The target was a DUF4158 domain-containing protein from Salmonella enterica.

Target sequence: MDACDTAYPRLKSNITTYQLERWYTPTGEEQDFCSKSLRDGQYKLGFFLLLKTFQCLGYFVTTAYIPGSIINHIASTEALKAEPQQLVAYDSSRTRRHHIGLIRTFLNVKPFSAKGRMLMMQAMAACALTKN

Starting binder sequence: MLKLKLTASRQKNPFDGEDIFLAKLTVSGDEEEAEKRAERIRENAIEQQLKDNQISVGGIWENEKDGKKSWSVYFAVKGATEEEFEEIVSKILQ

The two are predicted to dock like this:
Amino acid sequence: MDACDTAYPRLKSNITTYQLERWYTPTGEEQDFCSKSLRDGQYKLGFFLLLKTFQCLGYFVTTAYIPGSIINHIASTEALKAEPQQLVAYDSSRTRRHHIGLIRTFLNVKPFSAKGRMLMMQAMAACALTKN
Amino acid sequence: MLKLKLTASRQKNPFDGEDIFLAKLTVSGDEEEAEKRAERIRENAIEQQLKDNQISVGGIWENEKDGKKSWSVYFAVKGATEEEFEEIVSKILQ
Repeated sequence: MDACDTAYPRLKSNITTYQLERWYTPTGEEQDFCSKSLRDGQYKLGFFLLLKTFQCLGYFVTTAYIPGSIINHIASTEALKAEPQQLVAYDSSRTRRHHIGLIRTFLNVKPFSAKGRMLMMQAMAACALTKN
Repeated sequence: MLKLKLTASRQKNPFDGEDIFLAKLTVSGDEEEAEKRAERIRENAIEQQLKDNQISVGGIWENEKDGKKSWSVYFAVKGATEEEFEEIVSKILQ
């Protein structure tokens, strides 16, 4: 039985443990950028939620549209607890808009190799399949 | 039957210091009906968000207390008076 069976923080989709680890785990480069640019704690959680889901979707969404398994995976990776009130406060904040700017800058400065472009397209395709 | 509980207060947003209403609507009672009601509440809140950029809507969060489940819908409203906030809540509860 798949653990993803709703459209809420718990997924109804086919996101597997392998997909979570491959598509939604911050890389060392992403961790370095975040550490240099952001405060710790819930600021980092918000940033990584935006970053990893943007890489999947190609556009930015609020945490309301992020499946719970993804939120919990990223929070666990950062040794944080996903707190609903914090997520909603983040979504309404100017800090979120600032983080969007940082992400666009970070992604634009990366080389756009065919390999890098392919990985981004694969992440977006996988995320689209789980949205049904 | 179903029980609805609103918890809300005006606070400073911990991420940017702006004044906001932070709110939670919790639905309990029959589990299947409570979850469906929470889904409807969230859908209504998203509809209000599309009309008004002041509103942020969160996900639905499952709670468990004494073996009984409940569901909470979190949302925030910035730049609102108490009257405006109450009006938004009434629309969300339709």

All structures here were computed, and every change in binding reflects a model's judgment of the predicted interface rather than a measurement.

## Trial 1: Q11V and I20N

With Q11V and I20N, the binder appeared to bind far less tightly in the prediction. Its Gln11, on the first strand, had only grazed the target's Gln85, while Ile20, on the second, had rested against the target's Ala89. The variant could not be placed reliably. Setting a polar amide beside alanine's methyl group may have hurt, but neither mutation was tested alone.

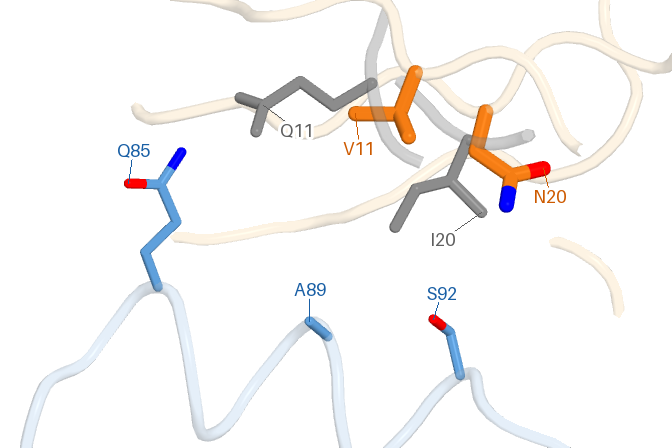
Q11V and I20N overlaid on the earlier pose near Gln85, Ala89 and Ser92, with old side chains gray, new ones orange and target residues blue. Only one of the repeated predictions is pictured each time, with dashes for its possible hydrogen bonds; the text counts only contacts that most of the models share.

## Trial 2: F15E

When F15E was applied, predicted binding fell sharply. The binder's Phe15 projected from a loop and nestled among the target's Gln42, Tyr43, Gln86, Ala89 and Tyr90. Glutamate left no dependable model of the complex, plausibly because a charged carboxylate suits this partly aromatic pocket poorly.

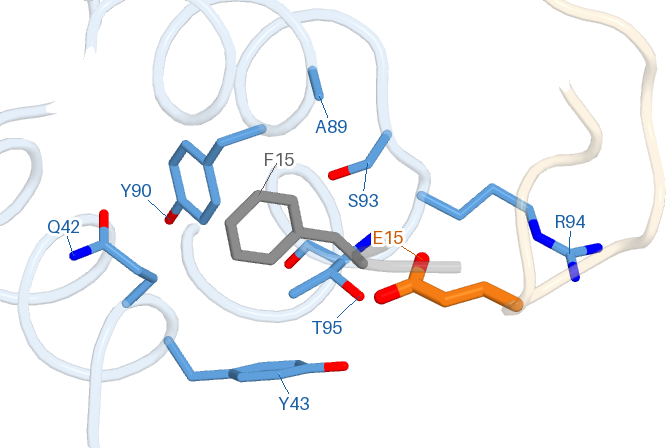
F15E overlaid on the earlier pose near the target's Tyr43, Ala89 and Tyr90.

## Trial 3: F15I

It seemed that F15I left predicted affinity much lower. Isoleucine kept the position hydrophobic, yet the binder's placement became uncertain. The pocket apparently needed more than a greasy side chain, perhaps the reach and flat face of a ring against the target's Tyr43 and Tyr90.

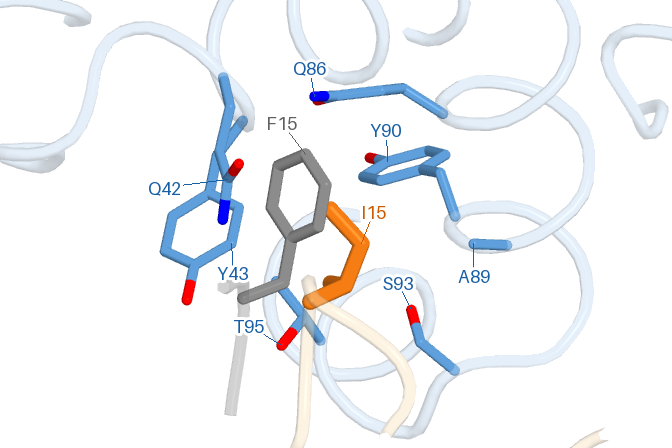
F15I beside the target's Gln42, Tyr43 and Tyr90.

## Trial 4: N53S

Given N53S, the binder was expected to bind better. Neither asparagine nor serine made steady contact with the target from this loop. Elsewhere, the backbone of the binder's Phe15 lost a hydrogen bond to the target's Tyr43, so the contacts did not explain the gain. This variant became the working design.

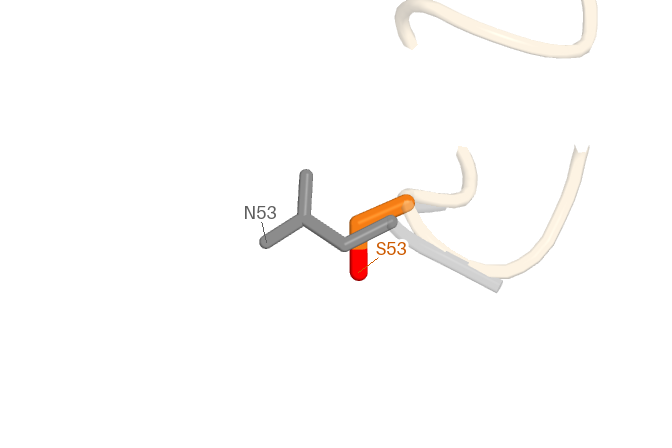
N53S, with no target residue close enough to show.

## Trial 5: W61V and A76F

With W61V and A76F, modelled binding was far weaker. The binder's Trp61, on the third strand, had covered a hydrophobic patch formed by the target's Ile71, Ala82, Pro84 and Leu87. Ala76, on the fourth, had just brushed the target's Val88. No clear binding arrangement emerged. Valine may have left the patch exposed, or phenylalanine may have crowded the interface.

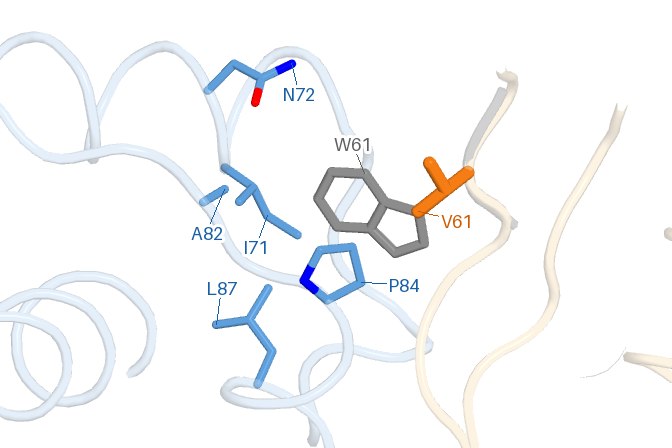
W61V overlaid on the earlier pose near the target's Ile71, Ala82, Pro84 and Leu87.

## Trial 6: K78F

Once K78F was introduced, computed binding dropped steeply. The binder's Lys78, on the fourth strand, had lain against the target's Ser92, close to the similarly charged Arg97. Removing that charge might have eased repulsion, but the variant found no convincing position. A rigid ring probably fitted this polar spot less well than flexible lysine.

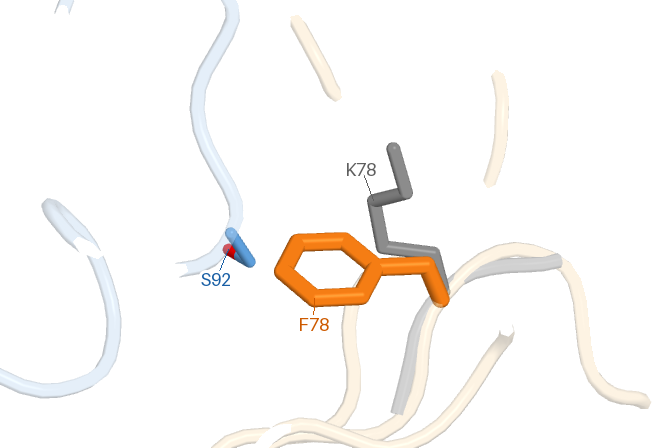
K78F overlaid on the earlier pose beside the target's Ser92.

## Trial 7: Y74D

Y74D seemed to leave predicted affinity far lower. The binder's Tyr74, also on the fourth strand, had leaned on the target's Pro84 and Gln85. With aspartate, the complex could not be modelled reliably. Aromatic rings often stack well against proline, and a short, charged side chain presumably offered no substitute.

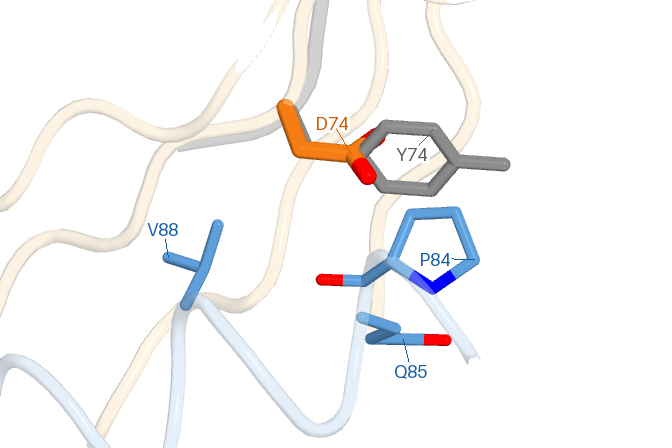
Y74D overlaid on the earlier pose near the target's Pro84, Gln85 and Val88.

## Trial 8: F15V and I20L

Given F15V and I20L, the binder was predicted to bind much worse. Phe15 had filled the pocket by the target's Tyr43 and Tyr90, and Ile20 had touched its Ala89. The new contacts were too uncertain to read. Losing the ring was a likely cause, given the earlier F15I result, although leucine's share remained unknown.

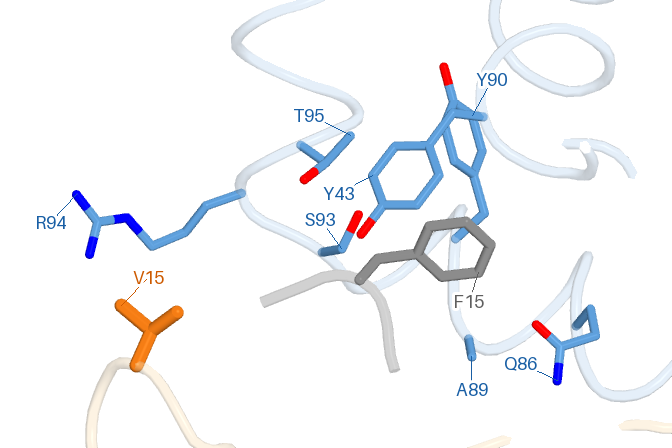
F15V overlaid on the earlier pose near the target's Tyr43, Ala89 and Tyr90.

## Trial 9: E18K

With E18K, the binder appeared to hold the target less tightly in the model. Its Glu18, on the second strand, had made only light contact with the target's Arg94, though the two formed a salt bridge in the starting design. Lysine lay against that arginine, bringing positive charges together. Repulsion likely outweighed the added contact.

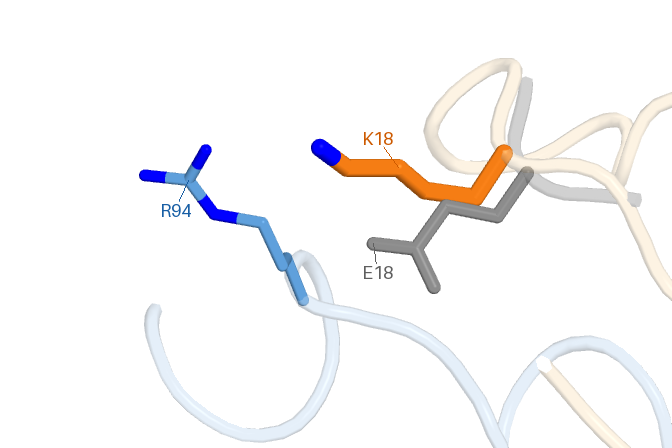
E18K beside the target's Arg94.

## Trial 10: I20Q and I46W

When I20Q and I46W were applied, predicted binding went down. On the binder's first helix, Trp46 settled against the target's Tyr65, which isoleucine had hardly reached, and Tyr74 gained contact with the target's Val88. However, Gln20 only skimmed the target's Ala89 and Ser92, and the binder's Leu22 lost Ala89. Thinner hydrophobic cover there may have cost more than the new contacts supplied.

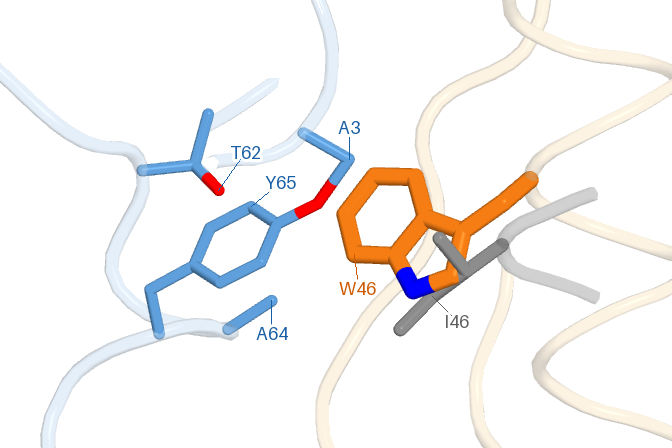
I46W near the target's Thr62, Ala64 and Tyr65.

## Trial 11: E18R and W61Y

Together, E18R and W61Y seemed to leave computed affinity much lower. The binder's Glu18 had sat near the target's Arg94, and Trp61 had spanned the patch around its Pro84 and Leu87. The variant's placement was unreliable. Either change could have been responsible: arginine brought a like charge, and tyrosine offered a smaller ring with a polar tip.

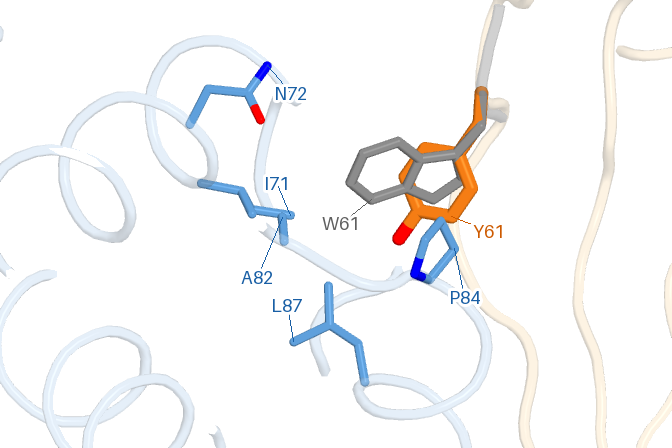
W61Y overlaid on the earlier pose near the target's Ile71, Pro84 and Leu87.

## Trial 12: E43T and I46L

Given E43T and I46L, the binder was expected to bind better. Both sat on its first helix, where position 43 had no lasting target contact before or after. Leu46 brushed the target's Ala64 as well as the Tyr65 that isoleucine had grazed. Such faint contacts did little to explain the gain, and neither mutation could be credited alone. Both joined the working design.

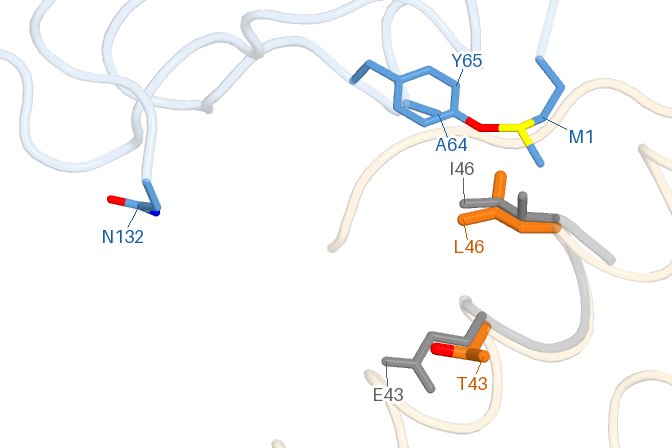
E43T and I46L, with the target's Ala64 and Tyr65.

## Trial 13: W61L

With W61L, modelled binding was far weaker. The binder's tryptophan had lain across the target's Ala82, Pro84 and Leu87, and leucine gave no trustworthy complex. This single change showed that hydrophobic character was not enough here. The patch probably needed the breadth of tryptophan's fused rings.

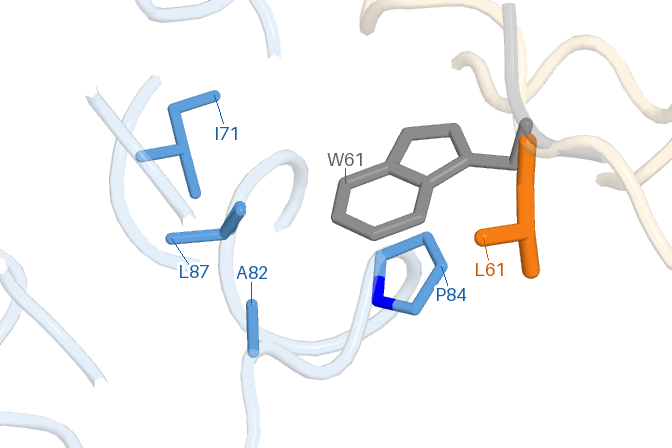
W61L overlaid on the earlier pose near the target's Ala82, Pro84 and Leu87.

## Trial 14: F15Y and I20M

After F15Y and I20M were introduced, predicted binding fell a long way. Tyr15 kept most of phenylalanine's contacts but lost the target's Gln42, while Met20 met the target's Ala89 more fully than isoleucine had.

Hydrogen bonds formed from the binder's Ser56 and Lys78 to the target's backbone, and the bond to the target's Tyr43 shifted from Pro14 to Tyr15. Meanwhile, the binder's Asp16 and Leu22 stopped resting on the target's Arg94 and Ala89, respectively. The added hydroxyl may have unsettled the loop, but these mixed changes did not account for so large a drop.

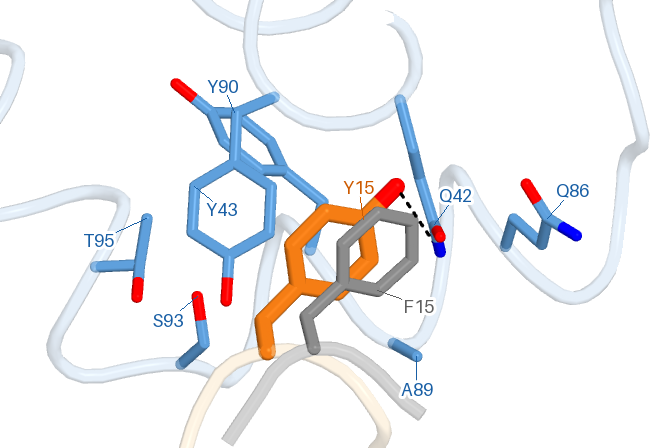
F15Y near the target's Gln42, Tyr43 and Tyr90, with the old binder overlaid on the new pose.

## Trial 15: Y74I and A76V

It seemed that Y74I and A76V left predicted affinity lower. Ile74 retained contact with the target's Pro84 and Gln85 and added Val88, while Val76 pressed more closely on the target's Val88 and Ser92. The binder's Lys78 gained a hydrogen bond to Ser92's backbone, but Leu22 lost the target's Ala89. The extra contacts may not have made up for the missing tyrosine.

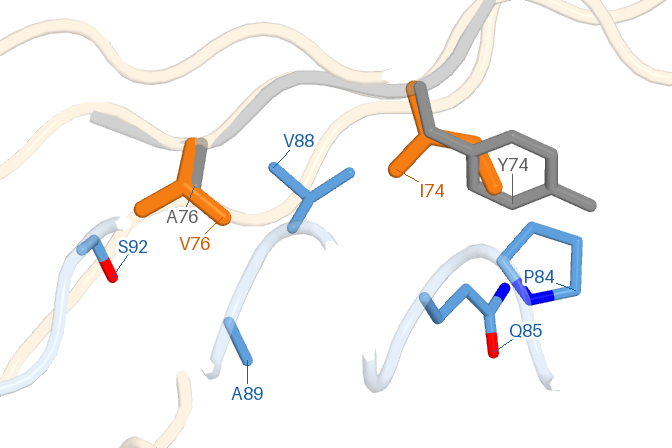
Y74I and A76V near the target's Pro84, Gln85, Val88 and Ser92.

## Trial 16: S56V and G79N

Given S56V and G79N, the binder was predicted to bind better. Its Ser56, on the third strand, had only skimmed the target's Val88, Asp91 and Ser92, whereas valine sat firmly against the last two. Loop position 79 made no steady contact either way, and the binder's Asn13 lost its hydrogen bond to Ser92. Valine, which suits strands, may have filled a small gap, though its effect was not isolated. Both mutations entered the working design.

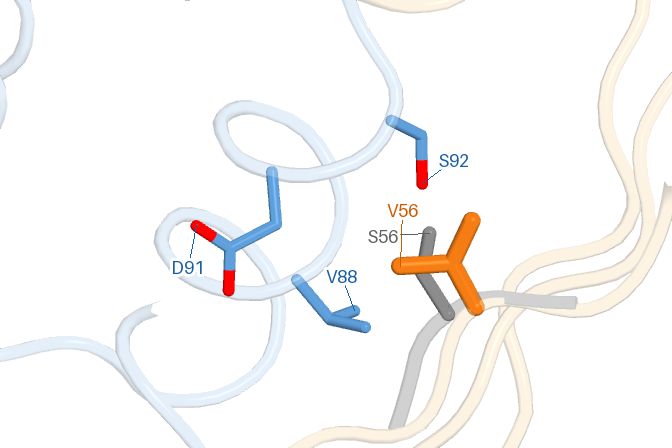
S56V beside the target's Val88, Asp91 and Ser92.

## Trial 17: Y74F

With Y74F, the binder appeared to bind less tightly in the prediction. Phenylalanine still met the target's Pro84 and Gln85, but the binder's Leu22 lost touch with Gln85. Tyrosine's hydroxyl therefore seemed to matter, although no hydrogen bond explained why.

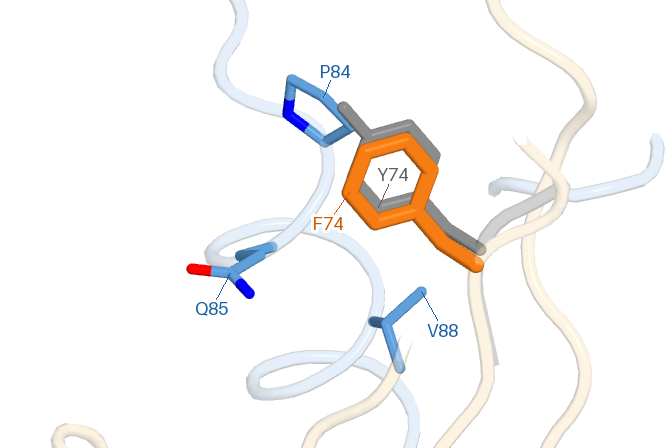
Y74F beside the target's Pro84, Gln85 and Val88.

## Trial 18: Y74S

When Y74S was applied, computed binding plunged. Serine offered a hydroxyl without the ring that had rested on the target's Pro84 and Gln85, and the binder could no longer be placed with confidence. Across the variants here, bulk seemed most important, with the complete tyrosine preferred.

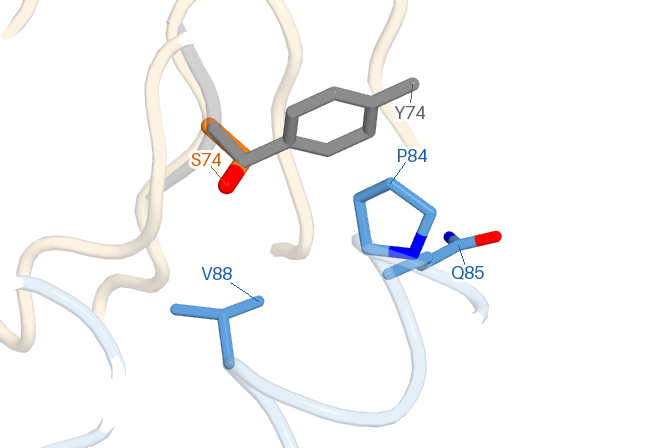
Y74S overlaid on the earlier pose near the target's Pro84 and Gln85.

## Trial 19: V56F and W61T

V56F and W61T seemed to leave predicted affinity far lower. The binder's Val56 had fitted against the target's Asp91 and Ser92, and Trp61 against its Ile71, Ala82, Pro84 and Leu87. No reliable complex remained. Losing tryptophan could have sufficed, as W61L suggested, so phenylalanine's effect stayed unresolved.

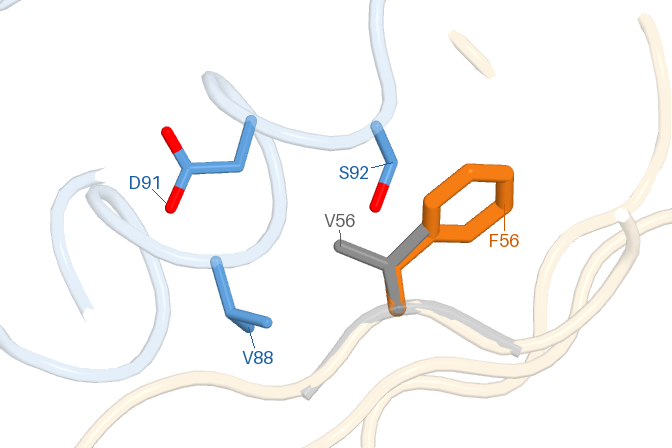
V56F overlaid on the earlier pose near the target's Val88, Asp91 and Ser92.

## What the predictions favored

The best design came from trial 16 and carried E43T, I46L, N53S, S56V and G79N. It had a confidently modelled interface and was predicted to bind far better than the start.

Final binder sequence: MLKLKLTASRQKNPFDGEDIFLAKLTVSGDEEEAEKRAERIRTNALEQQLKDSQIVVGGIWENEKDGKKSWSVYFAVKNATEEEFEEIVSKILQ

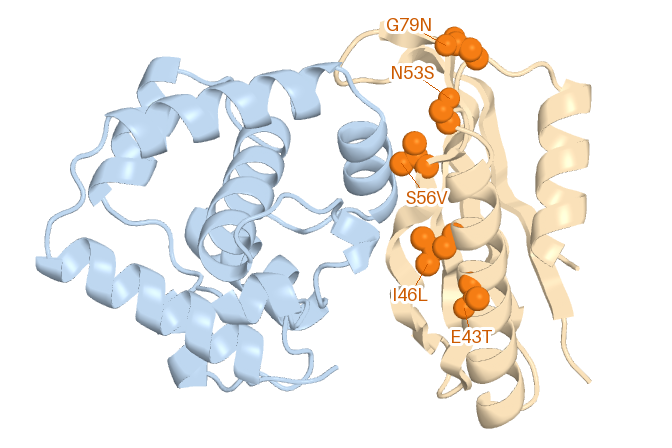
The final complex, with the target pale blue, the binder pale orange and the mutated side chains as orange spheres.

The predictions favored three aromatic anchors on the binder: Phe15 in the pocket by the target's Tyr43 and Tyr90, Trp61 across its Ile71, Ala82, Pro84 and Leu87, and Tyr74 against its Pro84 and Gln85. Every variant replacing one of them fared worse.

Around these anchors, the binder's Asn13, Pro14, Phe15 and Asp16 made hydrogen bonds involving backbone atoms, Leu22 covered the target's Gln85 and Ala89, and Arg42 bonded to the backbone of the target's Ala64. The models preferred acidic Glu18 opposite the target's Arg94 and flexible Lys78 beside its Ser92. Compact Val56 and Leu46 also appeared suitable, though each arrived with another mutation.

The predictions argued against shrinking the anchors, placing a positive charge at binder position 18 or putting phenylalanine at 78. Less certainly, they disfavored polar residues at position 20, next to the target's Ala89.